The target is a bacterial zinc-binding protein.

Target sequence: MRLNKMPLIYSCSGCSNLAQTANEVAVTLNQEGVAEMSCIAGVGGNVRSLVKKARSRRPIIVIDGCHLACANACLSQHGVVPDEHIVLTQYGHKKSYNKKPSCRVVNDLLVTIRQIAVKFGGDS

Starting minibinder sequence: SNEELMEELLEELEDLLEKMMKKFKREKGVNSEELQEMYDEFKEAMEQQFMAQFRGMMKRGGSSEDVKRLMKHYKKMPRDFIKSLQ

Predicted starting complex, target first:
Amino acid sequence: MRLNKMPLIYSCSGCSNLAQTANEVAVTLNQEGVAEMSCIAGVGGNVRSLVKKARSRRPIIVIDGCHLACANACLSQHGVVPDEHIVLTQYGHKKSYNKKPSCRVVNDLLVTIRQIAVKFGGDS
Amino acid sequence: SNEELMEELLEELEDLLEKMMKKFKREKGVNSEELQEMYDEFKEAMEQQFMAQFRGMMKRGGSSEDVKRLMKHYKKMPRDFIKSLQ
């Protein structure tokens, strides 16, 4: 049974515009207090406390920039399955290595993913 | 067994990917070493992630509904990969 708690959020940390978009969304939701951003690099590096947090049965949102799903791969090594896995290329966004995140794209994703995060934290 | 189920589902994902890649190669008339390398990289990532998550889920008492949800997600991955090539 899933705990009714503020969800954890993980983003990939690559250099592409979509990876940077994923990170910006996660940071913003953490700042809004609707999700708790945790360190994907710590999970990938097998840092005991961060792996333990990932396995804590809290709801988990993962945002990956592309189909290689690197953030999901880090979690998968510990047998952790996210409750929501968002892959930004599935939304028609194209990966680029020489572009910054679009404010419009970030804002659109925030609308959608905020709703997901609020549902995990408690439903009225 | 759970390992037999995992291998059966993995084969289903691999067949889906192979079908879509054959169709893509036929429609675009491409068959390059770079394309093959991208395919191999994606296939390995998909396989490793699926196996690890399936095993972890089943260790924690995963249900048939959890398996269906996992498969629904992983069936999207070949489609997303092919779209990224276009």

All structures and outcomes here are computed predictions, and none has been tested by experiment.

Should you expect A52→E, Q53→L, R60→N and F81→H to boost binding? No, a decline is predicted relative to the template, meaning the best design so far. The first three swaps lie in the binder's helix 2 and the last in helix 3. Neither design docks convincingly, so contacts cannot explain the decline.

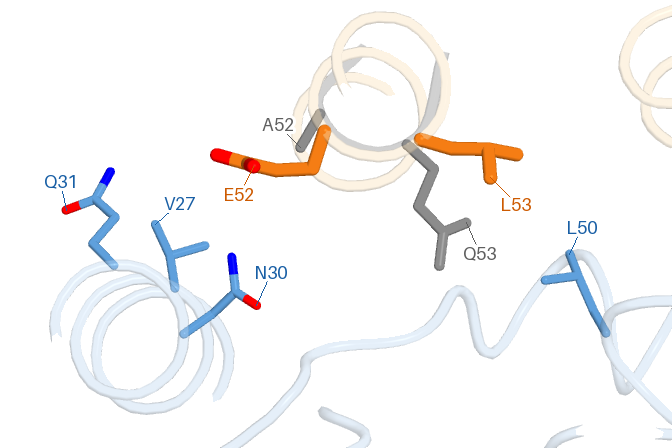
Q53→L and A52→E near target V27, N30, Q31 and L50, with old side chains gray, new ones orange and target residues blue. Throughout, dashed lines are the polar contacts of just the one model drawn; the discussion ignores those that don't recur across predictions.

What is the expected outcome of A45→L, Q49→V, Q53→H and L70→V? Binding is likely impaired. The mutant makes helix 2 more hydrophobic and shortens a side chain in helix 3, but it finds no dependable placement on the target.

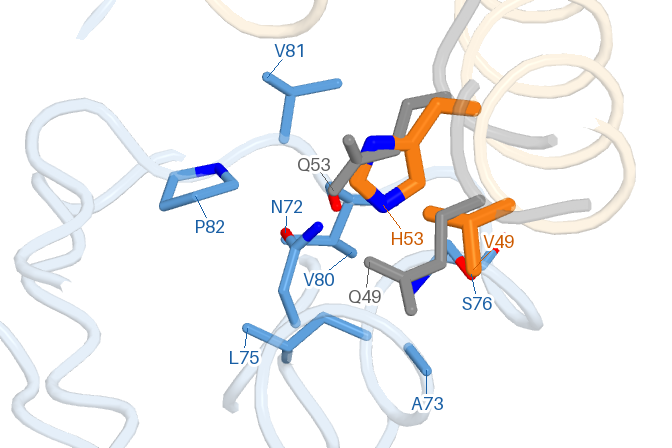
Q53→H and Q49→V near target N72, A73, S76 and V81.

Is the mutant with E41→V, K76→I, D80→Q and F81→L worse at binding than the template? Yes, it is predicted to be worse. Three charged side chains become neutral and an aromatic ring goes, mostly in helix 3. The docking remains too uncertain to supply a reason.

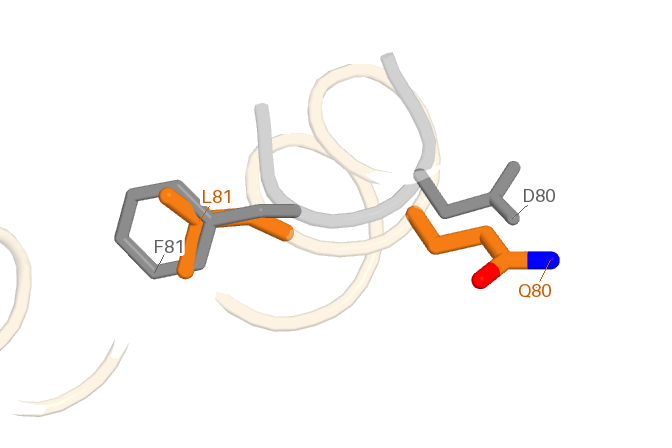
D80→Q and F81→L, with no target residue close enough to draw.

How would you characterise F42→E, M57→N, D80→S and F81→M? Expect impaired binding. Two hydrophobic side chains in helix 2 turn polar, while helix 3 loses a charge and a ring. Again, no reliable interface emerges.

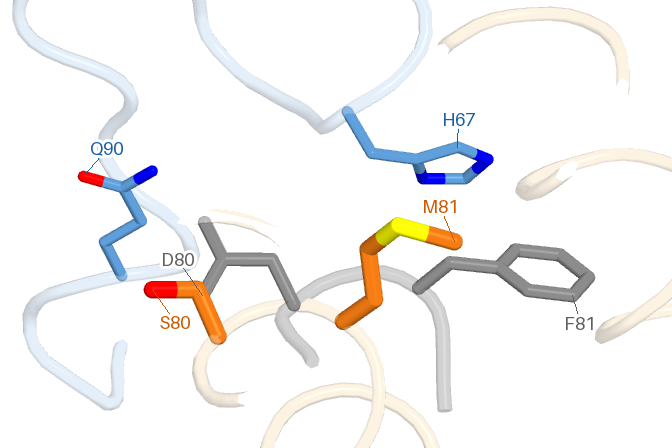
D80→S and F81→M near target H67 and Q90.

How do F42→D, A45→S and R60→K rate for binding? Harmful, most likely. All sit in helix 2, where trading phenylalanine for aspartate is the sharpest chemical change, but without a credible complex none can be blamed. The starting design is still the template.

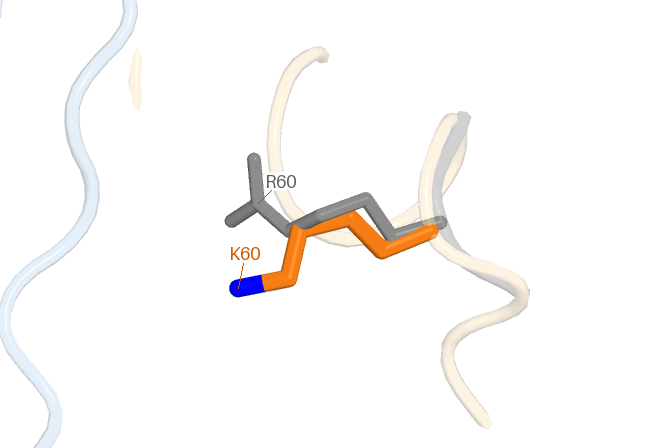
R60→K, with no target residue close enough to draw.

Do E8→A, Q53→G and K72→R improve binding? Yes, the predicted gain is large, and this mutant becomes the template. The binder now docks in a defined way through helices 2 and 3. Its G53, in helix 2, forms a hydrogen bond with target S76, backbone to backbone, while its A8 and R72 make no lasting contact with the target.

Removing the side chain at 53 plausibly lets the two backbones approach, which would fit the poorer mutants carrying leucine or histidine there. Since three swaps arrive together, that remains an inference.

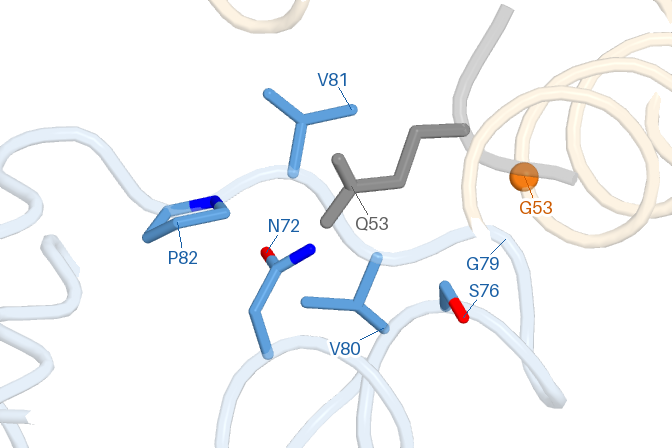
Q53→G near target N72, S76, G79 and V81.

Should you expect E41→L, R60→M, R69→Q and F81→I to boost binding? No, expect a steep decline, with the defined docking lost. In the template, the binder's R69 forms a salt bridge with target D83, rests against target V81 and hydrogen-bonds to its backbone. Neutral glutamine cannot supply that salt bridge.

The other swaps also alter contacts: the binder's E41 lies against target L68, its F81 against target H67, and its R60 against target R55. Removing the like charge beside target R55 might seem helpful, but any benefit is hidden in this combination.

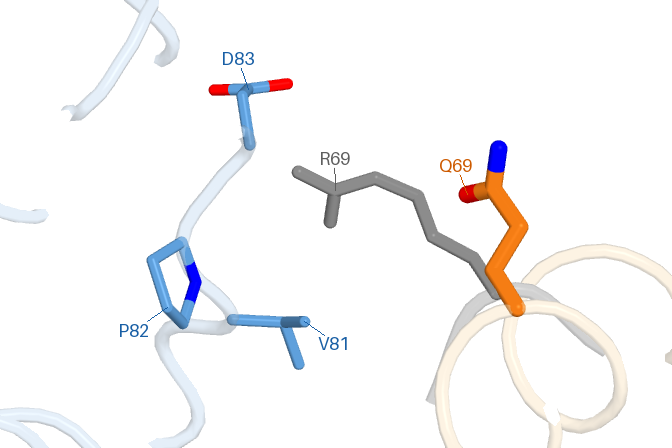
R69→Q near target V81, P82 and D83.

What is the expected outcome of M38→K, Q49→L and M77→L? Binding is likely to be severely impaired, and the mutant has no settled position. The binder's Q49 hydrogen-bonds to target N72 and the backbone of target L68, while leaning on target A73. Leucine is similar in size but has no amide to make those bonds, so it is the leading suspect. The two methionines only graze the target, around its H67, though their swaps may contribute.

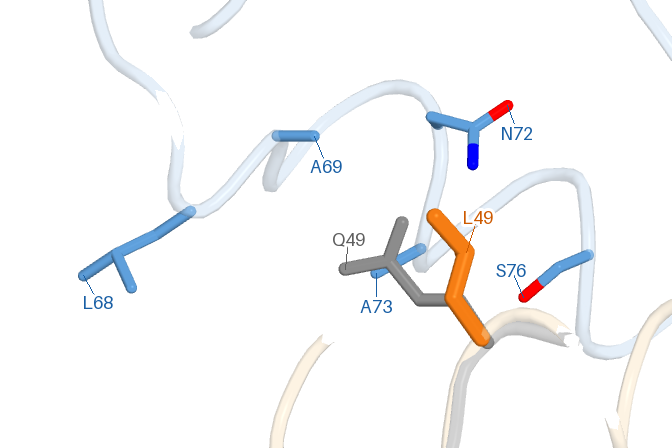
Q49→L near target L68, A69, N72 and A73.

Is the mutant with A52→Y, L70→M, H73→L and S84→L worse at binding than the template? Yes, it is predicted to be far worse and no longer docks reliably. The binder's H73 hydrogen-bonds to target N72 and nestles against target V81, P82 and H85. Leucine could offer packing but not the bond.

The binder's A52 and S84 sit against target Q77 and T89 respectively, where larger side chains may not fit, and its L70 covers target V81. Any of these swaps could account for the loss.

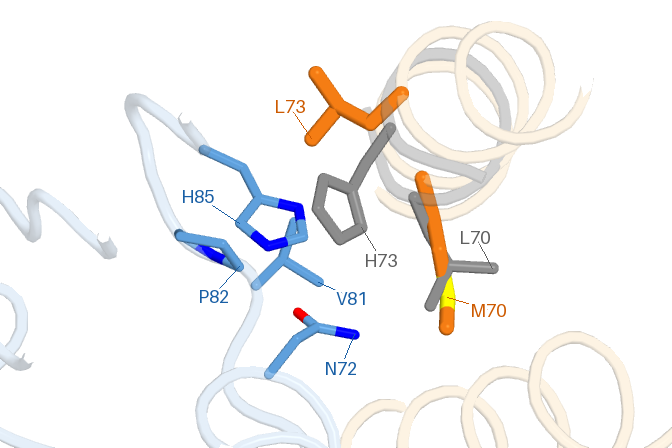
H73→L and L70→M near target N72, V81, P82 and H85.

How would you characterise G56→Y, R69→N and D80→W? Predicted binding is greatly impaired, although the mutant still docks. The binder's G56 only skims target G79, whereas Y56 lies against target R55, H78 and G79 and hydrogen-bonds to that arginine. Likewise, the binder's W80 presses on target H85, V87 and Q90 and hydrogen-bonds to Q90, where D80 made only faint contact.

Against that, the shorter N69 loses the salt bridge with target D83 and the backbone bond to target V81. The binder's L70 also leaves target V81, and its K76 loses a bond to the backbone of target H85. The new aromatic contacts seem not to repay these losses, or their bulk may help cause them.

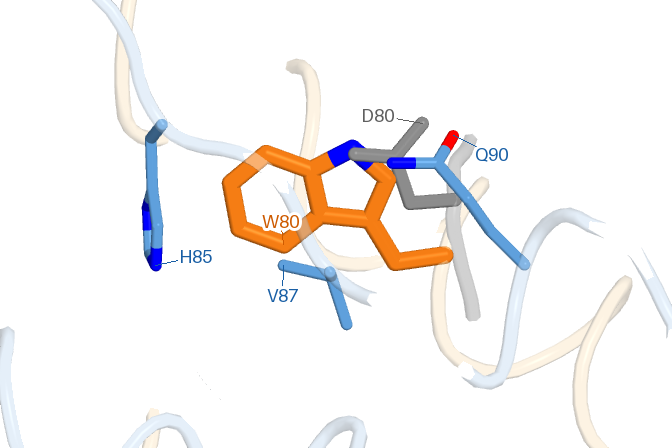
D80→W near target H85, V87 and Q90.

How do M38→N, F42→M and Y74→L rate for binding? Very harmful, most likely, with no trustworthy complex left. In the template, the binder's F42 lies against target H67, its M38 brushes the same histidine, and its Y74 hydrogen-bonds to target N72. Methionine lacks the flat ring and leucine lacks the hydroxyl, so helices 2 and 3 may both lose their hold.

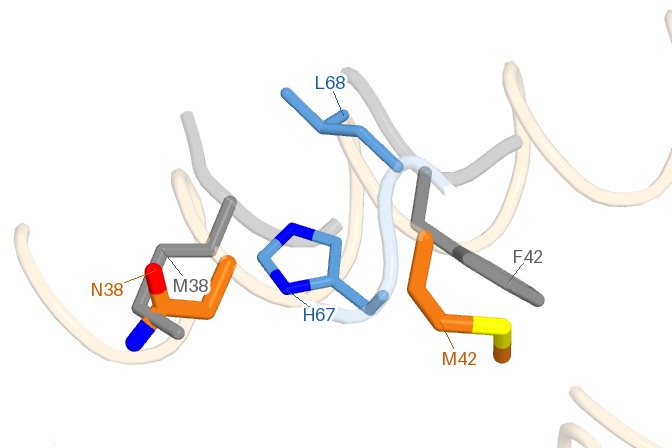
F42→M and M38→N near target H67 and L68.

Do A45→G, L70→Y and Y74→F improve binding? No, they make predicted binding much worse, and the docking becomes uncertain. Phenylalanine keeps the ring at binder position 74 but drops the hydroxyl available to target N72. Tyrosine at 70 may crowd target V81. Glycine at 45 gives up a methyl group near target L68 and can loosen a helix. These effects cannot be separated here.

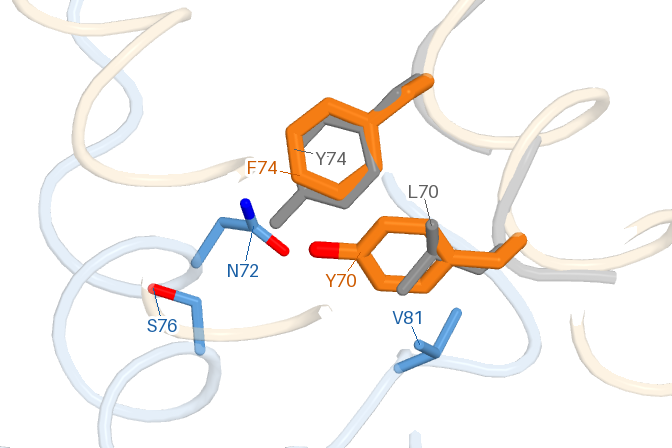
Y74→F and L70→Y near target N72, S76 and V81.

Should you expect F42→L and Y74→L to boost binding? No, expect a large decline and no stable placement. With binder M38 left alone, replacing just these two aromatics is enough to undo the modelled interface. Leucine stays hydrophobic, so hydrophobicity alone seems insufficient: the ring against target H67, the hydrogen bond to target N72, or both appear to matter.

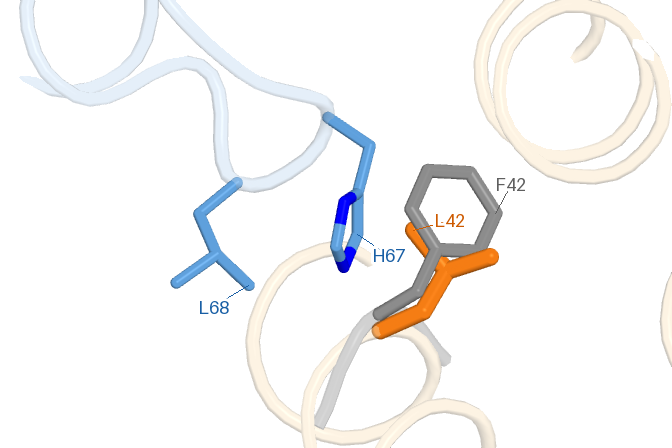
F42→L near target H67 and L68.

What is the expected outcome of A45→P and L70→R? Binding is likely to be badly impaired, again without convincing docking. Proline at 45, beside target L68, removes a backbone hydrogen-bond donor within the binder's helix 2 and may kink it. Arginine at 70 puts a charge where leucine met the nonpolar target V81. Either could be responsible, and the template stays as it is.

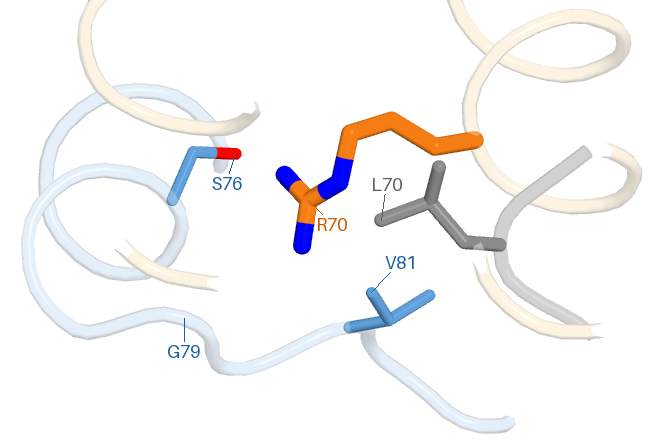
L70→R near target S76, G79 and V81.

Is the mutant with E37→R and M38→L worse at binding than the template? No, it is predicted to be better, and both swaps are carried forward. Binder position 37 has no persistent target contact before or after, and L38 grazes target H67 just as methionine did.

The difference appears a turn along helix 2, where the binder's E41 gains a hydrogen bond to target H67. The swaps may help position that glutamate, though their own contacts do not explain the gain. Leucine also keeps position 38 nonpolar, unlike the lysine and asparagine in earlier, poorer mutants.

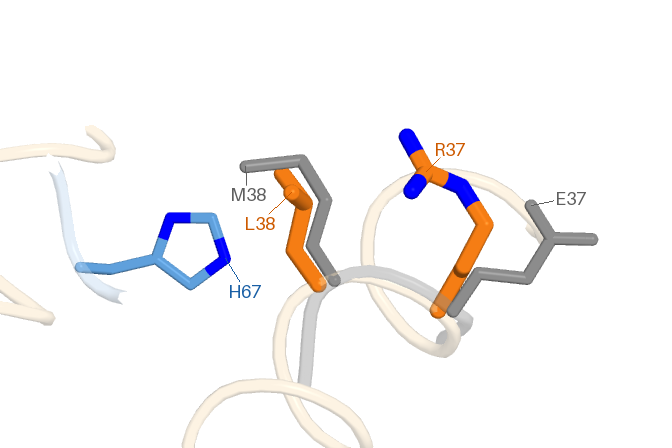
M38→L and E37→R near target H67.

How would you characterise E11→Q, G56→A, M57→Q and G62→A? Expect improved binding, and this mutant becomes the template. The binder's A56 now rests on target H78, where glycine only skimmed target G79. Its Q57 lies against target G79 and hydrogen-bonds to that backbone, replacing methionine's faint contacts with target G79 and V81. A methyl group and an amide seem well suited to this spot, though neither is tested alone.

The binder's Q11, in helix 1, and A62, in a loop, have no sustained target contact. Elsewhere its S84 gains packing with target Q90, while its A52, K76 and K83 lose contacts with target S76, H85 and Q90 respectively.

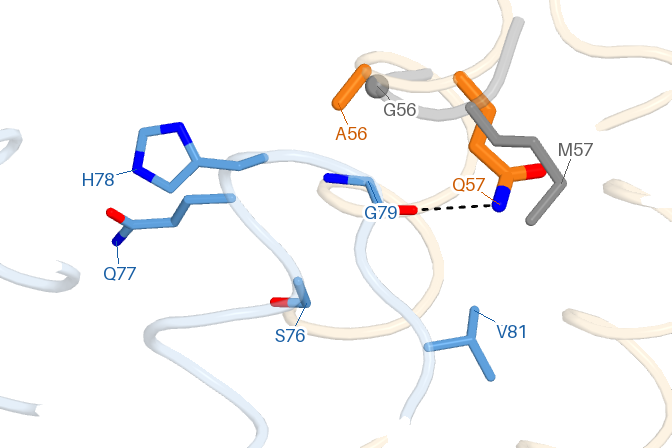
G56→A and M57→Q near target Q77, H78, G79 and V81.

That last mutant is the best overall, with a confidently modelled interface and far better predicted binding than the start. It carries E8→A, E11→Q, E37→R, M38→L, Q53→G, G56→A, M57→Q, G62→A and K72→R.

Final sequence: SNEELMEALLQELEDLLEKMMKKFKREKGVNSEELQRLYDEFKEAMEQQFMAGFRAQMKRGASSEDVKRLMRHYKKMPRDFIKSLQ

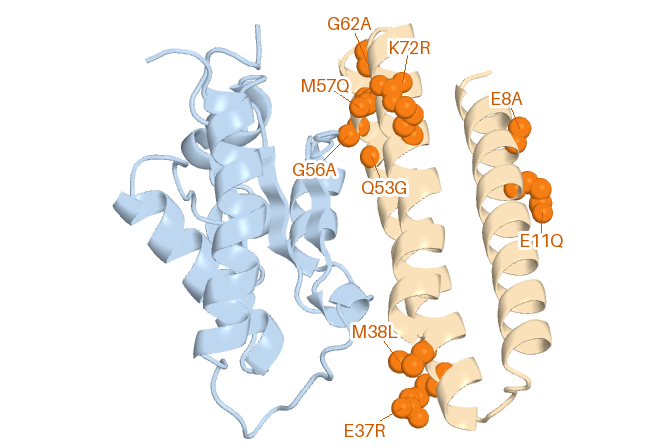
The final complex, with the target pale blue, the binder pale orange and side chains that differ from the start as orange spheres.

The predictions favor a binder whose helices 2 and 3 carry the interface, with small residues where the chains come close. Binder G53 meets the backbone of target S76, and alanines at 45, 52 and 56 fit against target L68, Q77 and H78. Around target H67, they favor the rings of binder F42 and F81 and a hydrogen bond from binder E41.

They also favor well-placed polar groups. Binder Q49, H73 and Y74 converge on target N72, and the amides of binder Q49 and Q57 reach the target backbone at L68, A69 and G79. Binder R69 pairs with target D83, and binder D66 with target R57. Binder L70 gives target V81 a nonpolar partner, while the small binder S84 sits against target T89 and Q90.

Because swaps always come in groups, the cautions concern patterns more than single positions. The predictions discourage trading those hydrogen-bonding side chains for purely hydrophobic ones, removing the aromatic rings, putting proline in helix 2, adding bulk at close approaches, or giving up the charge and reach of binder R69.